Designing a minibinder for a Roadblock/LAMTOR2 domain

How does a small helical protein grip a surface that mixes exposed aromatic rings with acidic side chains? Rings favor nonpolar cover, while carboxylates need water or polar partners. That is the problem posed by this site on a Roadblock/LAMTOR2 domain-containing protein from the Terrabacteria group.

Target sequence: MSIQELLEQLAGDEGVKAVALVGEDGFVIESVSKEGAADLDFVGGAATSAMASSRALADHLKKGEVEEVMVEFDEGPMLLEPIQASGTTYSLVLLLAGAQNLGRVRFQLKKVRARLQEALA

Starting binder, 80 residues: MKPPERVEEIIEELLSLAEKLRNKGKEPDSALAFIFADQFNMILAKLKKEDDEEKAEKLLERSEKLFEKYKKYFEEKLKQ

The predicted pose of the binder on its target:
């Protein structure tokens, strides 16, 4: 499956408002948005900064690898998950409608992660 | 102007915006402008390694579009 198709699969969940795959340089590689996507480019730079800071903190605290960064907004959470492929760490960004969607979305992410890594290789 | 030199100008402009925002007491927006300047430092490093002129120009085009989005946001914040 293509990267776009995999992101569309994630966005197929009603609880997912938007999905973006972001490179280490903050550029959005692919995105799917249900409510107008102009802000996804804006989010990329901030998302990669949040991921980089979290990884630096994990290293300082000797806690190993970052598995997920969650920012909980009043209007729903944002999830950032690292996708490692070919020596590069990408950030998968998901905007969710609410925290009640976390369990199902995280289950879908476990299934999609390996396919994204293969598509990025 | 060459693509790396243009991105260096973008970085300086973002740093200038960060200072203006801080001077107006808009600390969260100032911090964000610094974050975006750092993002452009990574883009600069990528441009300096790029041997293909066409690819370098396309990366610059993407960088300019992104900068326009950032600049518009910060200039609007400076008016508030």
């Amino acid at each position: 499956m293509s990267i776009q198709e995999l992101l569309e699969q994630l966005a197929g969940d009603e609880g997912v408002k938007a999905v973006a795959l972001v490179g280490e340089d903050g550029f959005v590689i692919e995105s799917v948005s249900k409510e107008g996507a102009a802000d996804l480019d804006f989010v990329g730079g901030a998302a990669t900064s949040a991921m980089a800071s979290s990884r630096a903190l994990a290293d300082h605290l000797k806690k190993g690898e970052v598995e997920e960064v969650m920012v909980e907004f009043d209007e729903g959470p944002m999830l950032l998950e690292p996708i490692q492929a070919s020596g590069t760490t990408y950030s998968l960004v998901l905007l969710l409608a609410g925290a009640q969607n976390l369990g199902r979305v995280r289950f879908q992410l476990k299934k999609v992660r390996a396919r994204l890594q293969e598509a990025l290789a | 102007m060459k693509p790396p030199e243009r991105v260096e100008e973008i970085i300086e402009e973002l740093l200038s915006l960060a200072e203006k925002l801080r001077n107006k007491g808009k600390e969260p927006d100032s911090a964000l402008a610094f974050i975006f300047a750092d993002q452009f430092n990574m883009i600069l490093a990528k441009l300096k390694k790029e041997d293909d002129e066409e690819k370098a120009e396309k990366l610059l085009e993407r960088s300019e579009k992104l900068f326009e989005k950032y600049k518009k946001y910060f200039e609007e914040k400076l008016k508030q």

The target presents E24, D25, G26, F27 and D39 on loops, and D41, F42, G45, A46 and S49 on helical surface. The binder faces them with helices 2 and 3. Every structure here, and every gain, loss or neutral effect, is a computational estimate rather than a measurement. All substitutions are in the binder, and each candidate is built from and compared with the baseline, the best design so far.

Problem: In helix 2, N41 has no steady target contact and M42 grazes the target's E24. What does N41G+M42T do?

Solution: It is predicted to bind better and becomes the baseline. G41 makes no steady contact, while T42 rests against the target's D25. Elsewhere, the binder's Q39 reaches target G26, K69 pairs with target D39, and Y70 hydrogen-bonds to the target's D41 backbone, though L32 loosens from target F42. The interface may settle differently, but neither substitution can be credited alone.

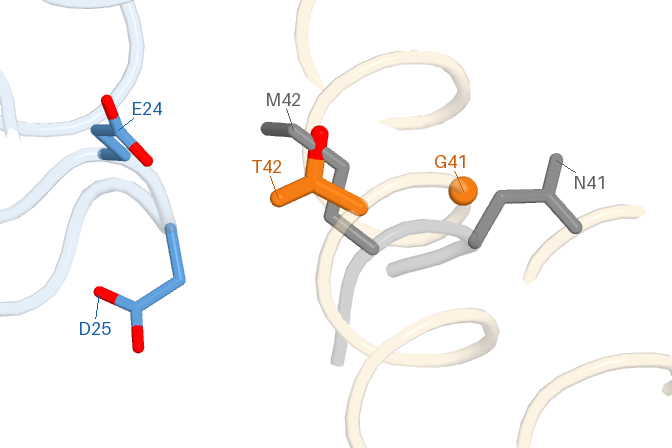
N41G+M42T near target E24 and D25, with old side chains gray, new ones orange and target residues blue. These views use one predicted model apiece and draw its polar contacts as dashes; the discussion ignores those that don't recur across predictions.

Problem: R62 in helix 3 lies against the target's F27. What follows from the charge reversal R62D?

Solution: It is predicted to be tolerated, with little change, and the baseline stays. D62 still touches the ring, suggesting that positive charge is not essential here.

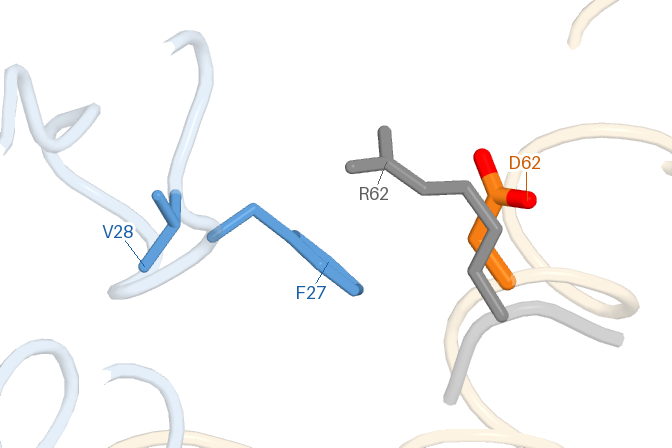
R62D beside target F27 and V28.

Problem: In helix 3, S63 brushes the target's F27, and L66 sits against its F27 and D41. How does S63E+L66N fare?

Solution: It is predicted to bind far worse and is dropped. No reliable bound arrangement emerges. Asparagine may cover the ring poorly, or glutamate may be unwelcome near an acidic surface.

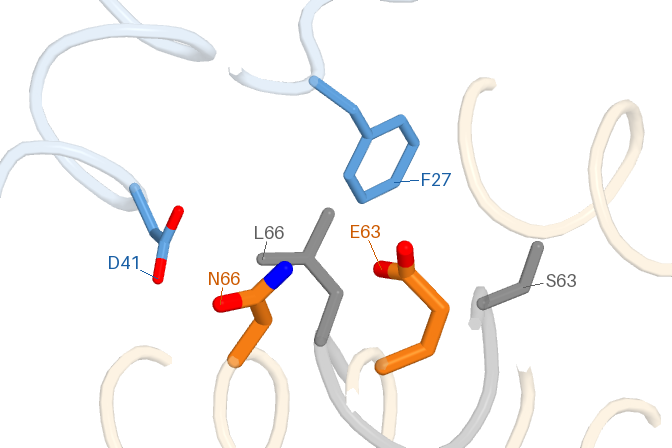
S63E+L66N with target F27 and D41.

Problem: In helix 2, L32 skims the target's A46 and I43 contacts its F27. What happens with the smaller side chains of L32A+I43T?

Solution: The pair is predicted to be severely damaging and is discarded. The binder cannot be placed with confidence. Both substitutions remove nonpolar bulk, and threonine plausibly leaves F27 less well covered.

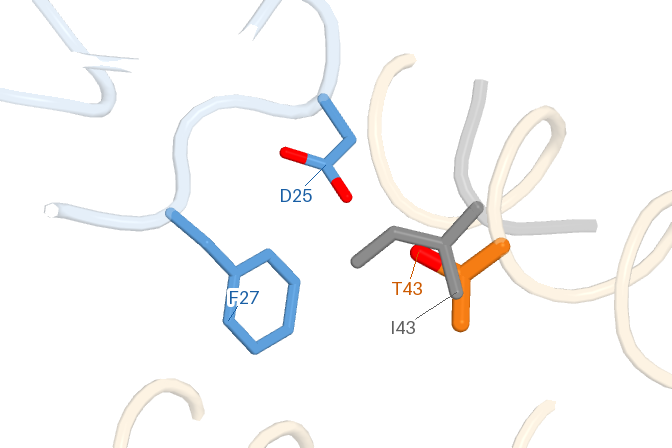
I43T near target D25 and F27.

Problem: The binder's Q39 hydrogen-bonds to the target's D25 backbone and touches its G26, while T42 rests on target D25. L32 and S63 make only glancing contacts. What about L32I+Q39H+T42K+S63W?

Solution: This candidate is predicted to bind far more weakly and is set aside, with no trustworthy complex to inspect. Histidine may miss the backbone bond, or the larger lysine and tryptophan may crowd the loop.

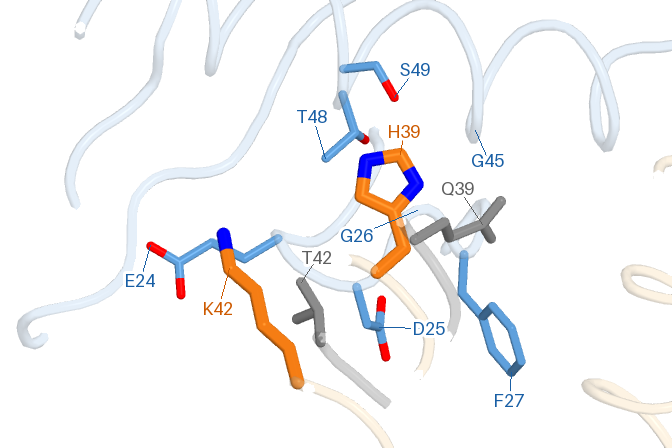
Q39H+T42K with target residues including D25, G26 and F27.

Problem: Neither E8 in helix 1 nor P28 in helix 2 steadily touches the target. Does E8K+P28N matter?

Solution: It is predicted to improve binding and becomes the baseline. The new residues also lack steady contacts, so the interface offers no explanation. A more positive binder might suit the acidic site, or removing proline might alter the helix.

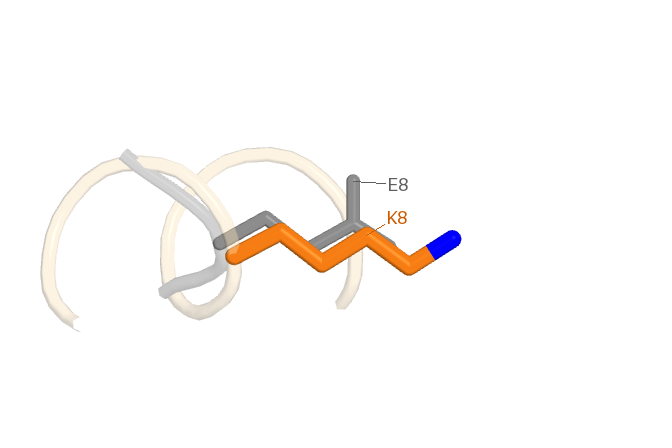
E8K, with no target residue close enough to draw.

Problem: In helix 2, F36 lies over the target's F42 and G45, and K46 forms a salt bridge with its D25. What is the effect of F36L+K46P?

Solution: It is predicted to impair binding severely and is not kept. No dependable binding geometry appears. Leucine offers less flat surface than phenylalanine, while proline removes the charge and may distort the helix.

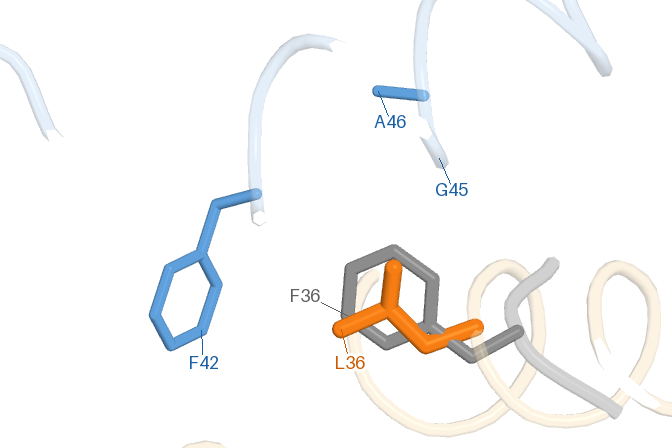
F36L with target F42, G45 and A46.

Problem: The binder's I43 touches target F27. K69 in helix 3 forms salt bridges with target D39 and D41 and leans on target D41 and F42. How does I43Y+K69R compare?

Solution: It is predicted to bind much worse, and the baseline stands. The binder's placement becomes uncertain. Arginine preserves the charge, so size or shape at either position is the likelier cause.

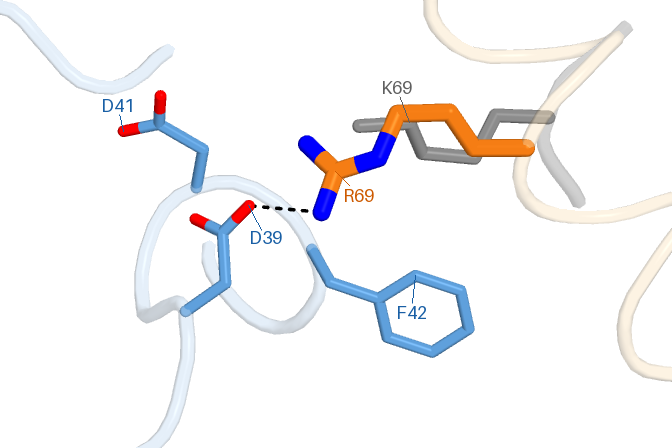
K69R with target D39, D41 and F42.

Problem: The binder's L32 and I35 lightly touch the target's helix around A46, and L59 contacts target F27. Y70 meets target F42 and hydrogen-bonds to the target's D41 backbone. What does L32F+I35L+L59I+Y70N bring?

Solution: It is predicted to bind more weakly and is dropped. F32 now meets target F42, L35 meets target A46, and the binder's Q39 and R62 gain hydrogen bonds to target backbone. However, I59 and N70 only graze their rings, the bond from position 70 disappears, and F36 leaves target G45. These losses apparently outweigh the gains.

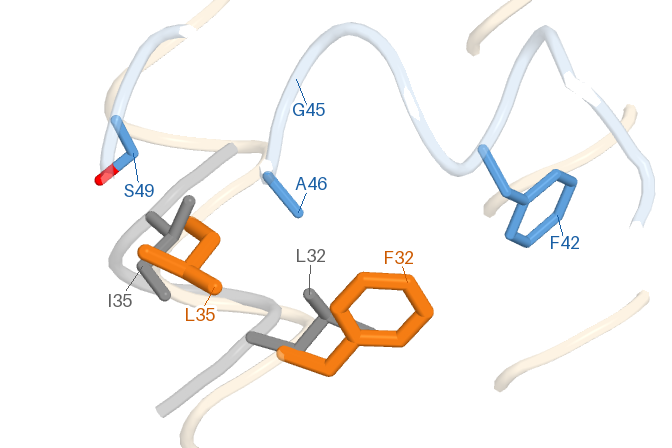
L32F+I35L near target F42, G45, A46 and S49.

Problem: The binder's F36 covers target F42 and G45, and I43 adjoins target F27. How do the polar rings of F36H+I43Y do?

Solution: They are predicted to be highly damaging and are not kept. No credible complex forms in the model. I43Y has now appeared in two large losses, suggesting crowding, although it is never tested alone.

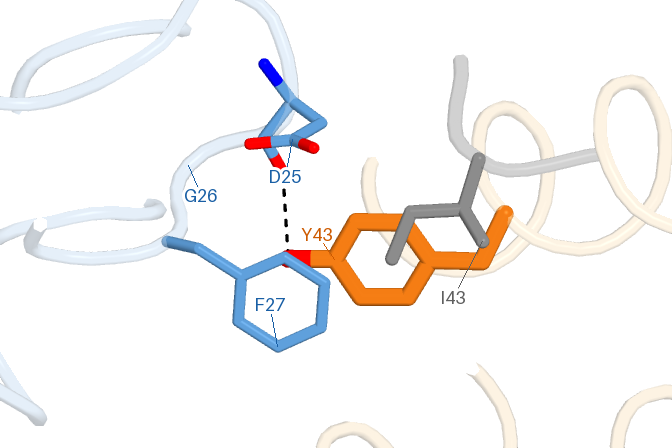
I43Y beside target D25, G26 and F27.

Problem: In helix 3, L59 and L66 both contact the target's F27, and L66 also touches its D41. What comes of L59F+L66D?

Solution: It is predicted to bind far more weakly and is discarded, with no well-defined bound position. Aspartate would remove nonpolar cover and put negative charge near target D41. That could mask any effect of the phenylalanine.

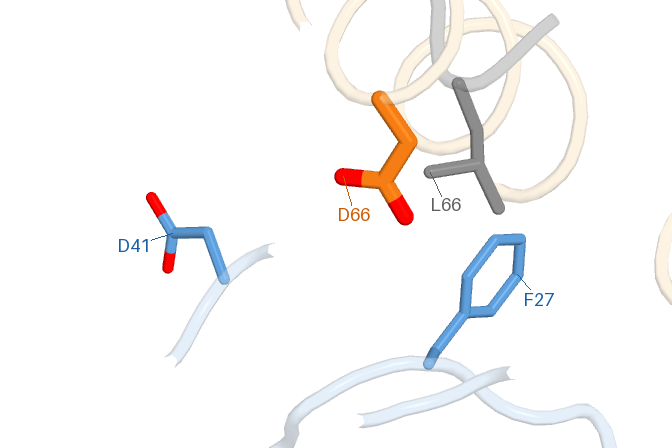
L66D with target F27 and D41.

Problem: The binder's R62 rests on target F27. What does the nonpolar replacement R62I do?

Solution: It is predicted to bind worse, so arginine stays. I62 still contacts the ring, so contacts alone do not explain the drop. Since aspartate is tolerated, this position may prefer a polar end or disfavor branching near the backbone.

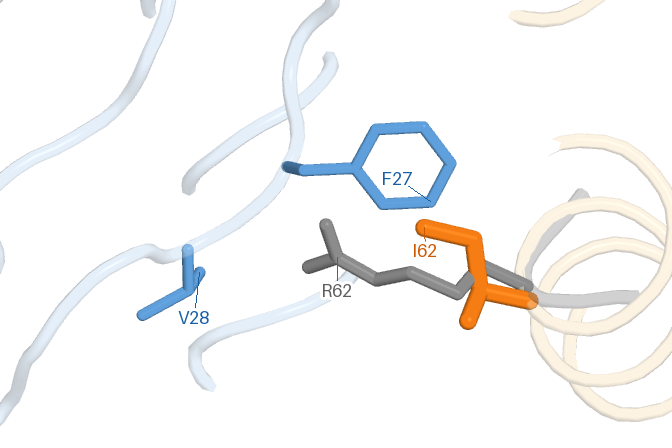
R62I beside target F27 and V28.

Problem: L59 in helix 3 lies against the target's F27. What about L59Y alone?

Solution: It is predicted to bind more tightly and becomes the baseline. Y59 keeps the ring contact and adds a hydrogen bond to target D25. Tyrosine likely suits this spot by offering a ring to the aromatic neighbor and a hydroxyl to the acidic one.

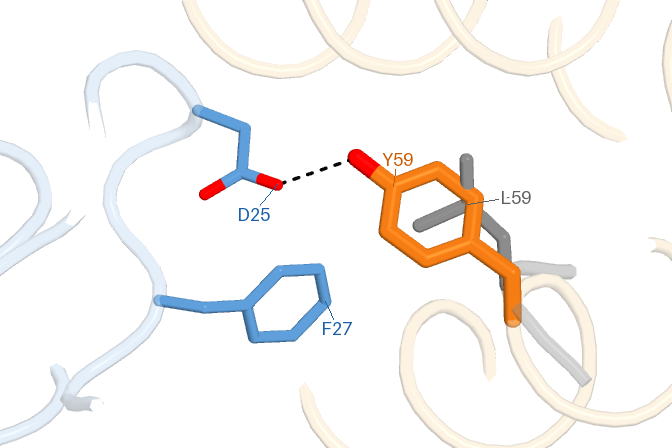
L59Y with target D25 and F27.

Problem: The binder's K46 pairs with target D25, and R62 touches target F27. F34 in helix 2 and E50 in a loop have no steady target contacts. How does F34K+K46R+E50I+R62K fare?

Solution: It is predicted to be advantageous and becomes the baseline. R46 keeps the salt bridge, K62 keeps the ring contact, and K34 and I50 make no steady contact. The contacts do not explain the gain, though added net positive charge may help.

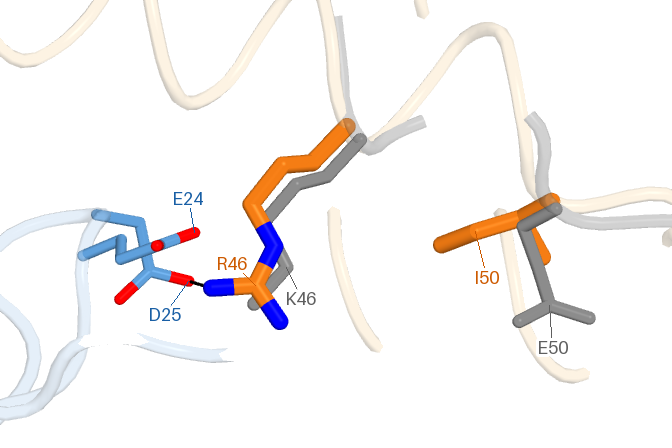
K46R+E50I near target E24 and D25.

Problem: E19 and N23 in helix 1 have no steady contact with the target. What does E19K+N23E change?

Solution: It is predicted to bind about as well, and the baseline is retained. Neither new residue engages the target. Net charge rises here too, so distant positive charge is no general recipe.

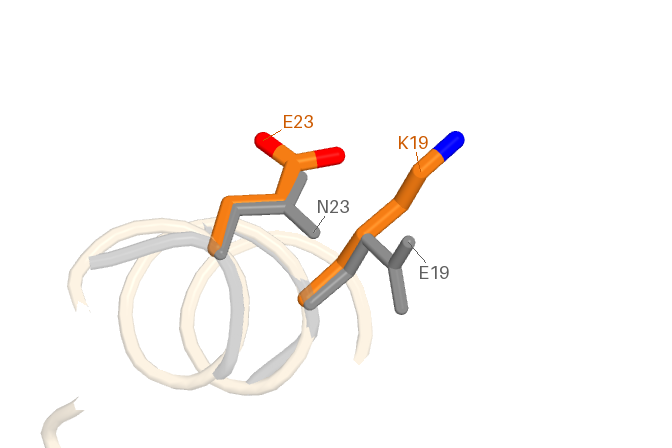
E19K+N23E, with no target residue close enough to draw.

Problem: The binder's Q39 bonds to the target's D25 backbone and touches its G26, while L66 contacts target F27 and D41. What results from Q39T+L66S?

Solution: It is predicted to impair binding greatly and is dropped. T39 bonds to the target's G45 backbone instead, and S66 scarcely reaches target F27. The binder's R46 gains a salt bridge with target E24, and Y59 presses against target D25. These apparently cannot make up for what the shorter side chains lose.

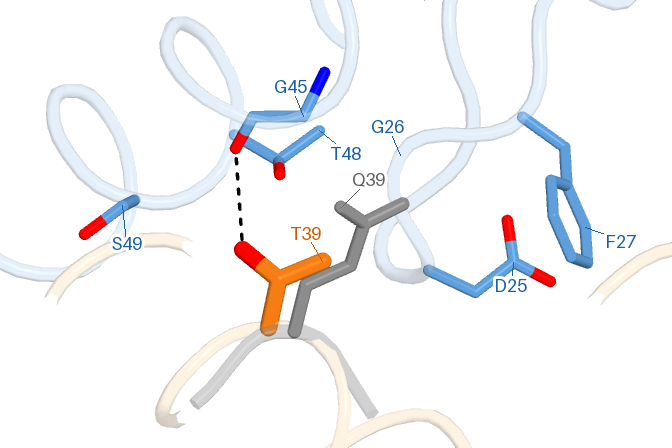
Q39T with target residues including D25, G26 and G45.

The best design overall carries E8K+P28N+F34K+N41G+M42T+K46R+E50I+L59Y+R62K. It is predicted to bind far better than the starting binder, with a confidently modelled interface.

Final binder: MKPPERVKEIIEELLSLAEKLRNKGKENDSALAKIFADQFGTILARLKKIDDEEKAEKYLEKSEKLFEKYKKYFEEKLKQ

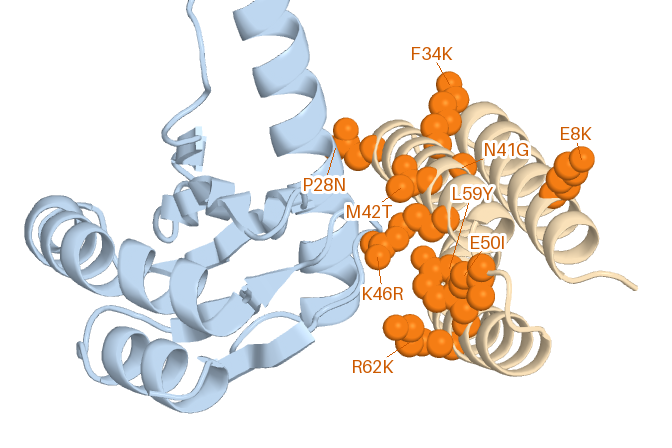
The final complex, with the target pale blue, the binder pale orange and side chains that differ from the start as orange spheres.

What does this target want? The predictions favor covering both of its exposed rings. Target F27 takes the binder's nonpolar I43 and L66, the ring of Y59 and, at position 62, a side chain with a charged end. Target F42 takes the binder's aromatic F36, Y70 and Y73.

Around those rings, the predictions favor well-placed polar partners. The target's D25 accepts a salt bridge from R46, a hydrogen bond from Y59 and a backbone bond from Q39, with the small T42 alongside. The target's D39 and D41 pair with K69, and the D41 backbone bonds to Y70.

In the binder, the predictions argue against small polar or acidic residues at 66, threonine or tyrosine at 43, proline at 46, isoleucine at 62, and giving up Q39, F36 or Y70. Except for R62I, these warnings come from combined substitutions, so the blame on any one position remains an inference.